The target is an HpcH/HpaI aldolase/citrate lyase domain-containing protein from Pseudomonadota.

Target sequence: MKKLGYDRETAIWAMMETPRGILAADRIAAGTDRLACFVMGTNDLAKDLRLAPTPAREGFATSFGLALLAARAFGLAILDGVYGDLQDAEGFEQECRQGVMLGFDGKTLVHPKQIGPANDLFRPSADAIAHATRMLAAWKDAEAQGKGVATLDGKMIEHLHIQDAQRLLALDHAIKTRG

Starting minibinder: RALYRRAVAVPGLDAPDPRDPRAVLDFEVRGMTEDEVVALARRLHDAARRRGQRPSVAVARSSSGRYHIALAAR

Backbone model:
């Protein structure tokens, strides 16, 4: 205890690994402002749900949806569950890509060899970064010119688009300055 | 009921940044004292540094009192 400095806690993680936890995800998120992220415990959840896992993970659809909704509602990060088959690099990549598509911010891992691929697969693409950068520039230009509407490539920019662009660029900045 | 983990920085080492949670090596450590868990976290951090990576590490304690190590490396 003393060696860890528990009075200097960096973050609290909530494990989303039981049906009760999933059903209470929004209440758990509301219970403290020190919560940093949700982590999916898919192995334990599968056992409690008595589901037969598949590569597409369709049996988790409702659980993922509820956890993701709660995480987004409260501005939390949310991490996909581990991939336990260390001999299946292709399956690991496919599950990472599925996690990106579902909206997870990252993945918990069980072996150091998974770190590089996961970091690459969850990184914002160069095209997404470039688009977000252009969007913020167009937004700022419209404000500076007193225009009531900001556009990019002939499309109206809404405040929601700016919030997402800012989040993406903040993540890109954090990736580039961790060195 | 969801379990909580309270992540604490290892003294002298950087903790994982929750704003970049892309890849977190995370595993339970059983049968170890707190001193042994801290020593293991330092060894994992140092091994990642020797591989040319930029690691960050935390020790987390679950609400049931079990220890976990969380390591991110870029």
């Amino acid at each position: 205890m003393k060696k860890l400095g528990y009075d200097r806690e960096t973050a609290i993680w909530a494990m989303m690994e039981t049906p009760r936890g999933i059903l209470a995800a929004d209440r758990i998120a509301a219970g403290t402002d020190r919560l940093a992220c949700f982590v999916m415990g898919t192995n334990d959840l599968a056992k409690d749900l008595r589901l037969a896992p598949t590569p597409a993970r369709e049996g988790f659809a409702t659980s993922f949806g509820l956890a993701l909704l709660a995480a987004r509602a409260f501005g939390l990060a949310i991490l996909d569950g581990v991939y336990g088959d260390l001999q299946d690099a292709e399956g690991f990549e496919q599950e990472c890509r599925q996690g990106v598509m579902l909206g997870f911010d990252g993945k918990t891992l069980v072996h150091p060899k998974q770190i590089g691929p996961a970091n690459d697969l969850f990184r914002p693409s160069a095209d997404a970064i470039a688009h977000a950068t252009r969007m913020l520039a167009a937004w700022k230009d419209a404000e500076a010119q007193g225009k009531g509407v900001a556009t990019l490539d002939g499309k109206m920019i809404e405040h929601l688009h700016i919030q997402d662009a800012q989040r993406l660029l903040a993540l890109d900045h954090a990736i580039k300055t961790r060195g | 009921r969801a379990l909580y983990r309270r992540a604490v920085a290892v003294p002298g080492l950087d903790a994982p940044d929750p704003r970049d949670p892309r890849a977190v090596l995370d595993f339970e450590v059983r049968g170890m004292t707190e001193d042994e868990v801290v020593a293991l976290a330092r060894r994992l951090h140092d091994a990642a540094r020797r591989r040319g990576q930029r690691p960050s590490v935390a020790v987390a304690r679950s609400s049931s009192g079990r220890y976990h190590i969380a390591l991110a490396a870029r």

All structures and effects on binding here are computed predictions, not measurements.

Calculations indicate that P11L/L25V strongly disfavors complex formation. In the starting binder, P11 only grazes target K3, while L25 lies against target L109, V110, H111 and P112. The variant cannot be placed reliably. Shortening L25 may undermine that patch, though the loop mutation could also contribute.

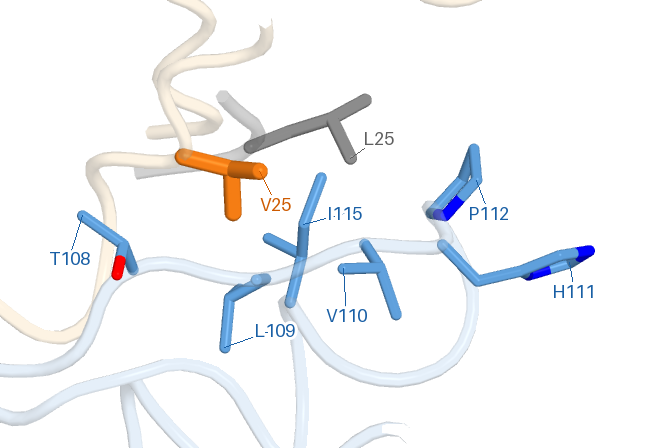
L25V overlaid on the parent's pose near target L109 to P112, with the old side chain gray, the new one orange and target residues blue. In every panel, a dashed line is a polar contact in that particular model; some don't hold up in repeat predictions, and the text doesn't count them.

The Y4L/V24I variant is a stronger predicted binder than the parent. Binder L4 keeps the tyrosine's contacts with target I12 and A14 but loses I28. Binder I24 retains packing on target W13 and L79 and backbone hydrogen bonds to K107 and L109. Aliphatic side chains plausibly suit these nonpolar surfaces, but the contacts show no clear source of the gain. Both mutations carry forward.

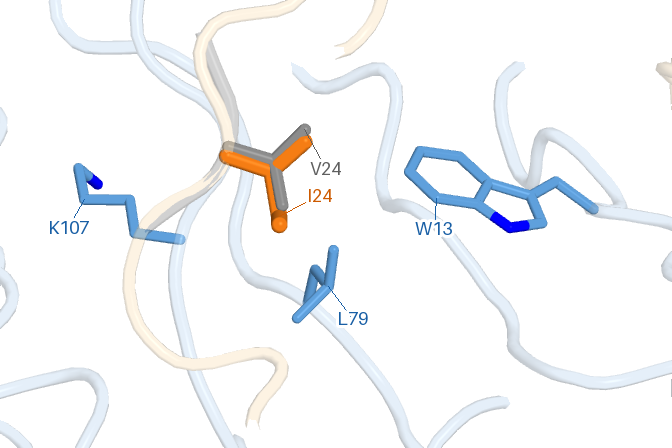
V24I beside target W13, L79 and K107.

A7V/A70L, placed in the parent, shifts predicted binding favorably. Binder V7 keeps its backbone hydrogen bond to target A11 and now reaches W13, which binder position 70 touches as either alanine or leucine. Together the larger side chains probably cover the tryptophan better. This becomes the parent.

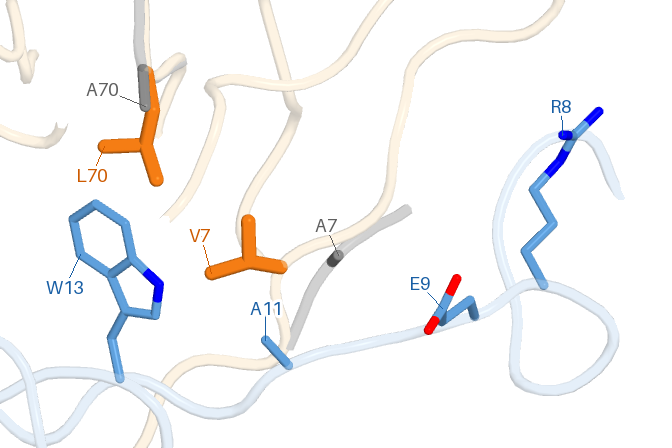
A7V and A70L with target A11 and W13.

In the R1A/E34A variant, the modelled interaction is about unchanged. Binder R1 only brushes target T18, R20 and G21, and E34 has no stable partner in the parent. The alanines touch target R20 and K3, respectively, without evident benefit, so the parent stays.

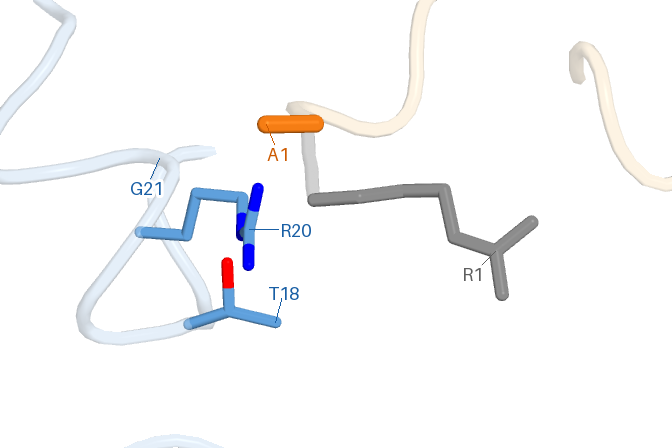
R1A near target T18, R20 and G21.

The computed annotation for L3R/V8R is affinity-enhancing. Binder R3 preserves the leucine's backbone hydrogen bond and packing with target M15 and adds a salt bridge to E17. Binder R8 adds a hydrogen bond to target T10, which valine only touched. Arginine's long nonpolar stem and charged tip seem to suit both sites. The pair carries forward.

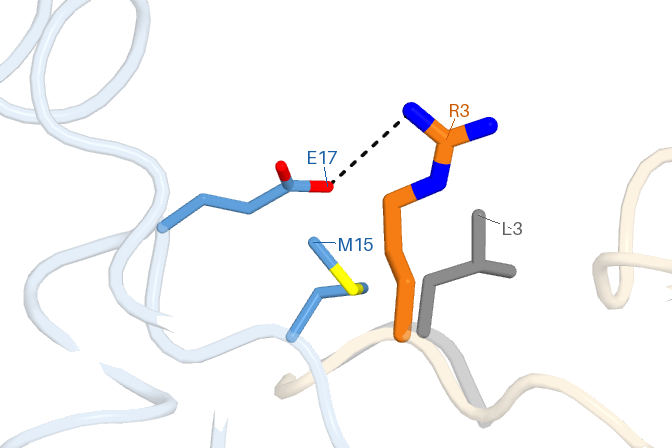
L3R beside target M15 and E17.

Predicted binding after R8H/R19Y is weaker. Binder H8 still rests on target T10 but loses the hydrogen bond, a possible cost of its shorter reach. Binder position 19 only skims target L171 before and after. The parent is kept.

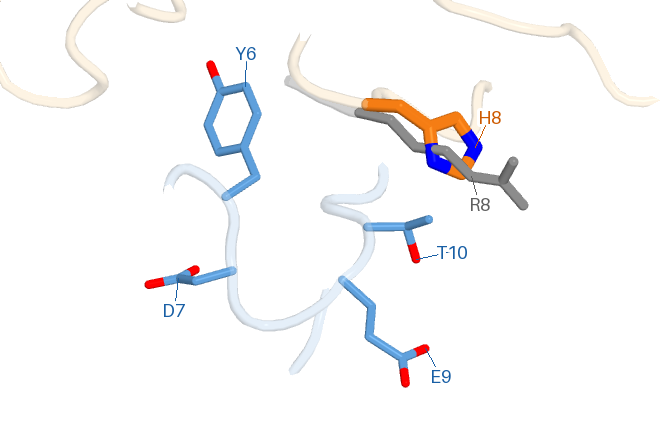
R8H near target E9 and T10.

Calculations indicate that P11Q/D20E disfavors the complex. Binder Q11 gains a hydrogen bond to the backbone of target G5, and position 20 trades packing on target L171 for a salt bridge with R178. Meanwhile, binder P18 gains target W13 and C37, but binder P21 and I24 lose target L79. This rearrangement may outweigh the new polar contacts, and the pair is dropped.

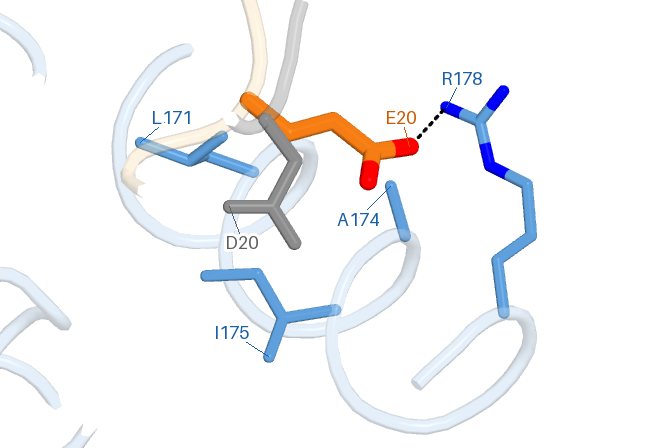
D20E near target L171 and R178.

The R6K/R22E variant is a much weaker predicted binder than the parent. Binder K6 keeps target T10 and adds I12. Binder R22 had hydrogen-bonded to the backbones of target K107 and N119 and lain against N119, F122 and I175. Glutamate exchanges all this for a salt bridge with target R178. That loss likely dominates, even though arginine sat near the like charge of target R123.

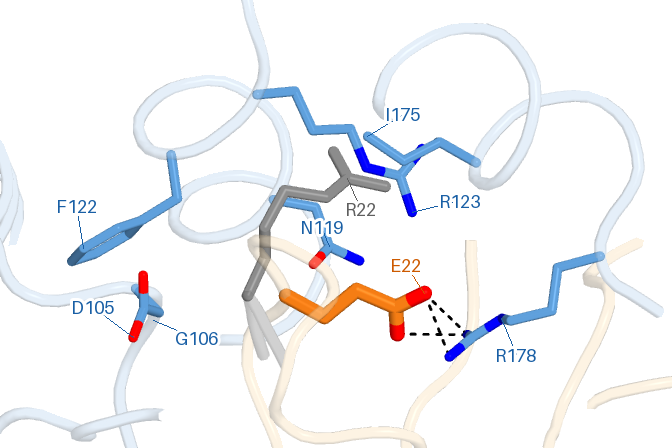
R22E among target N119, F122, R123, I175 and R178.

R8V/D26E, placed in the parent, shifts predicted binding unfavorably. Binder V8 touches target T10 but cannot hydrogen-bond through its side chain. Binder E26 keeps the backbone bond to target L109 while losing aspartate's contact with T108. Either loss could matter, and neither mutation is kept.

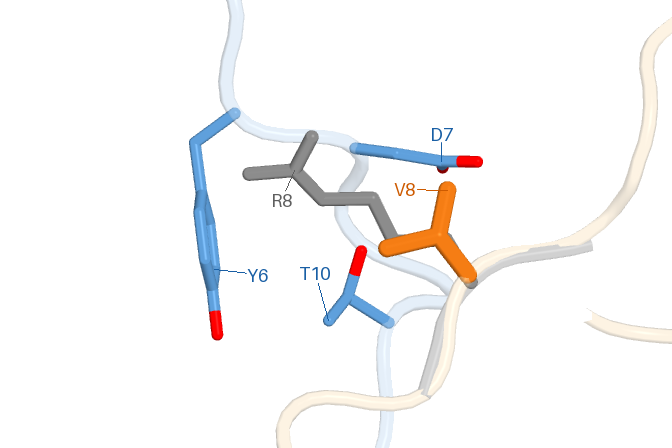
R8V near target Y6, D7 and T10.

In the R1Q/A23K variant, the modelled interaction is greatly weakened, and no reliable binding arrangement emerges. Binder R1 was peripheral and tolerated alanine earlier, whereas A23 sat against target I115 and A118. The likelier explanation is that lysine is too large for that space.

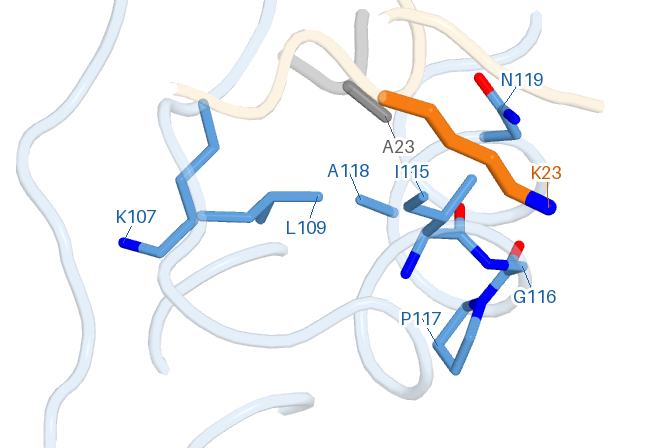
A23K overlaid on the parent's pose near target I115, A118 and N119.

The computed annotation for R8V/R22F is affinity-reducing. Binder V8 touches target Y6 and T10 but again lacks the hydrogen bond. Binder F22 retains the backbone bond to target K107 and packs against F122, R123, L171 and I175, but loses N119. The ring may replace arginine's bulk without its polar role, although the accompanying R8V leaves its own cost uncertain. The parent stays.

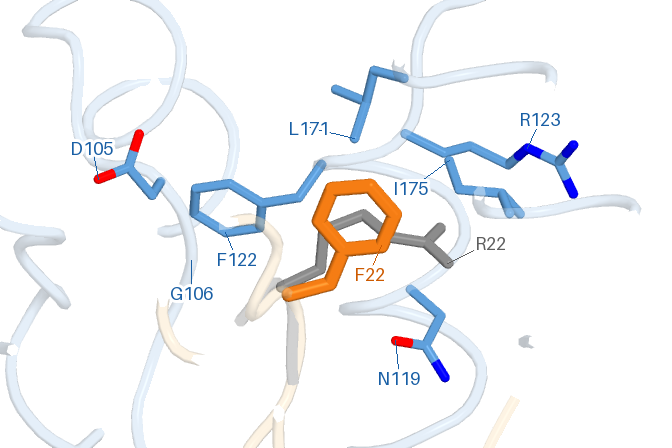
R22F among target N119, F122, L171 and I175.

Predicted binding after R1V/R6F is about the same. Binder position 1 remains at the margin near target R20, and position 6 moves from target T10 to I12. Pairing an aromatic ring with isoleucine brings no evident advantage here, so the parent is retained.

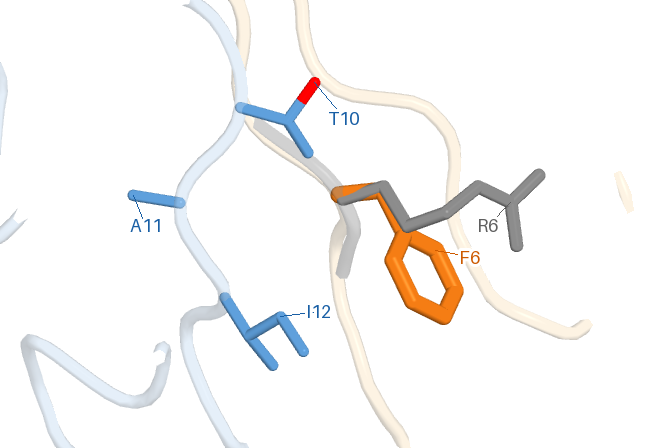
R6F beside target T10, A11 and I12.

Calculations indicate that D26E/R74I disfavors complex formation. This time binder E26 keeps both target T108 and L109. Binder I74 still touches target R178 and removes a like-charge pairing with it. The contacts do not explain the decline, and the pair is discarded.

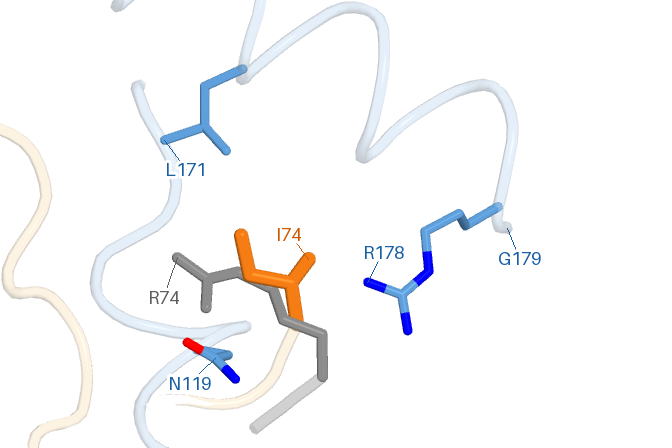
R74I near target N119, L171 and R178.

The R8I/P21I variant is a weaker predicted binder than the parent. Binder I8 leaves target T10 for target R8. Binder P21 had rested on target L79 and D105, whereas isoleucine finds no lasting partner, and neighboring binder R22 loses its hydrogen bond to target N119. A bulky branched residue may disturb this loop. Neither mutation is kept.

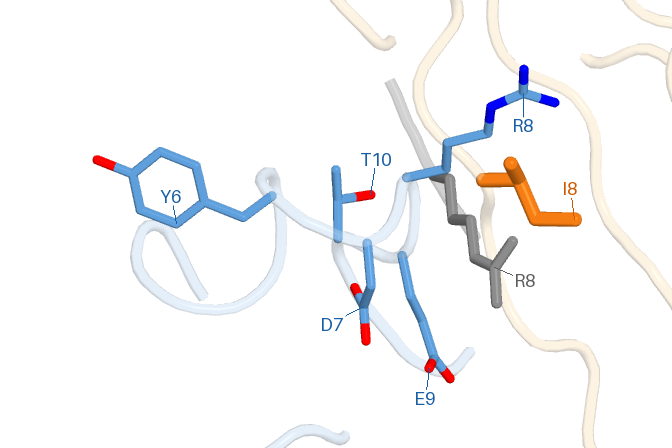
R8I near target R8, E9 and T10.

R8L/R19M, placed in the parent, leaves predicted binding roughly where it was. Binder L8 gives up target T10 for E9, while M19, like arginine, hardly reaches target L171. New backbone hydrogen bonds, from binder V7 to target T10 and binder A9 to target R8, may compensate. Arginine at binder position 8 thus appears replaceable, but the parent stays.

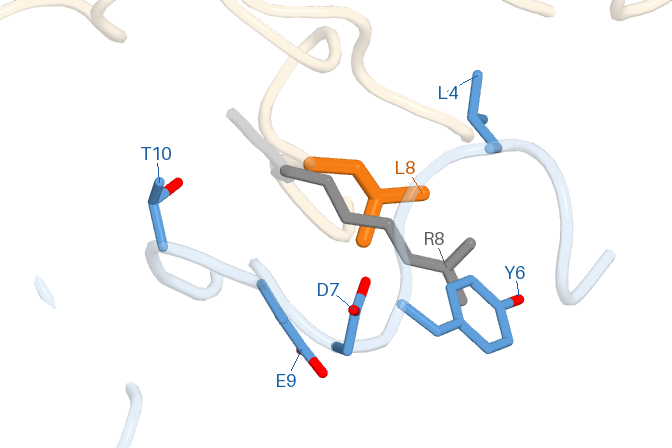
R8L near target E9 and T10.

In the P21A/A23G variant, the modelled interaction is strengthened. Binder A21 gives up target L79 and D105, and G23 trades packing on target I115 and A118 for a backbone hydrogen bond to N119. Smaller residues may let the backbone settle closer. Binder P18 also gains target W13, C37 and A77, but it did so in the much weaker R6K/R22E variant too, so that shift is not sufficient. Both mutations carry forward.

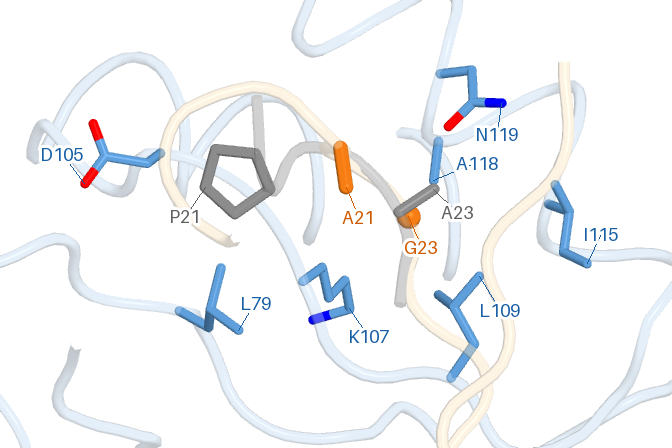
A23G and P21A with target L79, D105, I115, A118 and N119.

The computed annotation for D26R/R74K is affinity-reducing. Binder R26 keeps the backbone bond to target L109. Binder R74 had little contact in this parent, while lysine hydrogen-bonds to the backbone of target I175 and lies against R178. Repulsion there may contribute, though uncharged isoleucine also appeared in a weaker variant. Both variants replace binder D26, another possible cause. The parent is kept.

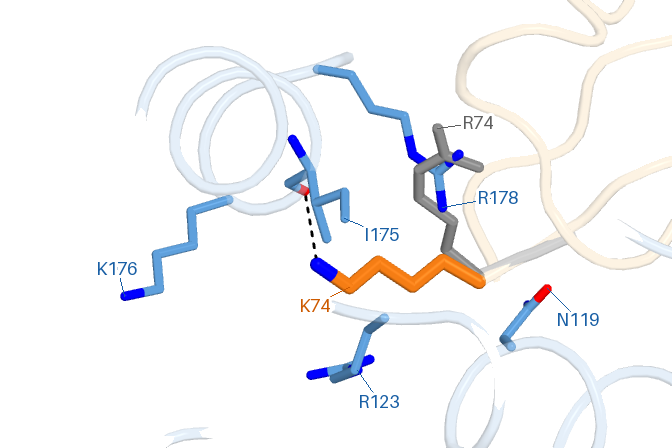
R74K near target I175 and R178.

Predicted binding after I24V/A73V is about the same. Binder V24 preserves packing on target W13 and backbone bonds to K107 and L109, and V73 keeps alanine's backbone hydrogen bond to target N119. These contacts seem tolerant of modest size changes, and the parent stands.

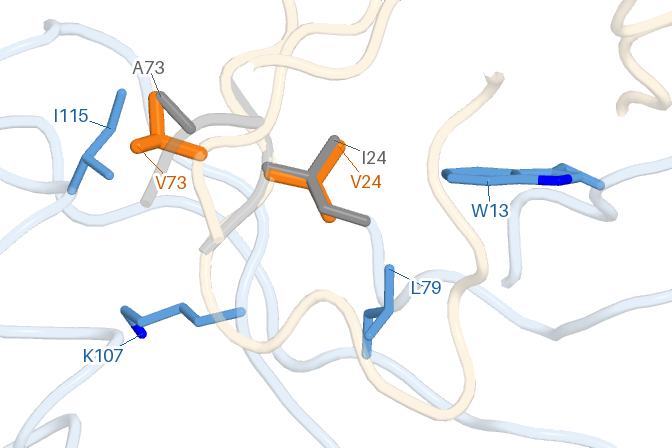
I24V and A73V with target W13, L79, K107 and I115.

The best design carries L3R/Y4L/A7V/V8R/P21A/A23G/V24I/A70L. Its interface is confidently modelled, and its predicted binding is far better than that of the start.

Final minibinder: RARLRRVRAVPGLDAPDPRDARGILDFEVRGMTEDEVVALARRLHDAARRRGQRPSVAVARSSSGRYHILLAAR

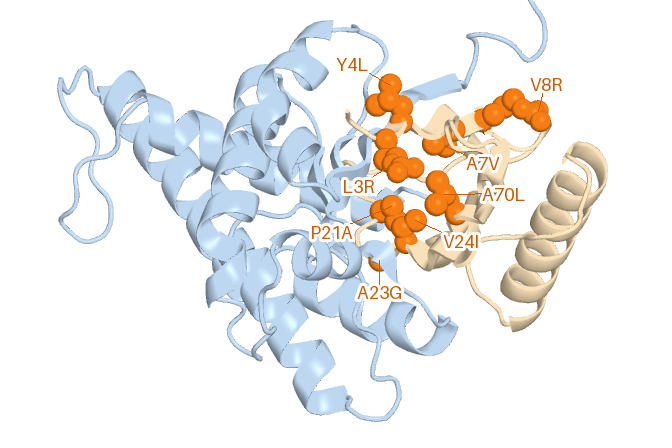
The final complex, with the target pale blue, the binder pale orange and side chains that differ from the start as orange spheres.

The predictions favor a binder that pairs its backbone with two target strands: binder positions 3, 5 and 7 with target M15, W13 and A11, and positions 22, 24 and 26 with target K107 and L109. They favor nonpolar cover for target W13 from binder V7, P18, L70 and isoleucine or valine at 24. Binder L4 suits target I12 and A14, and L25 suits the patch from target L109 to P112.

Among polar residues, the models favor binder R3 near target E17 and R22 reaching target N119 across F122 and I175. Binder D17 and D20 pair with target R178, and D26 is best retained. Arginine at 8 is acceptable, though its hydrogen bond does not persist in the final model. Small residues are favored at binder positions 21 and 23, while positions 1 and 6 appear tolerant.

Because mutations came in pairs, individual assignments remain inferences. The predictions argue against bulk at binder position 23, reversing the charge at 22, shortening L25, and gaining a salt bridge at the expense of established packing and backbone bonds.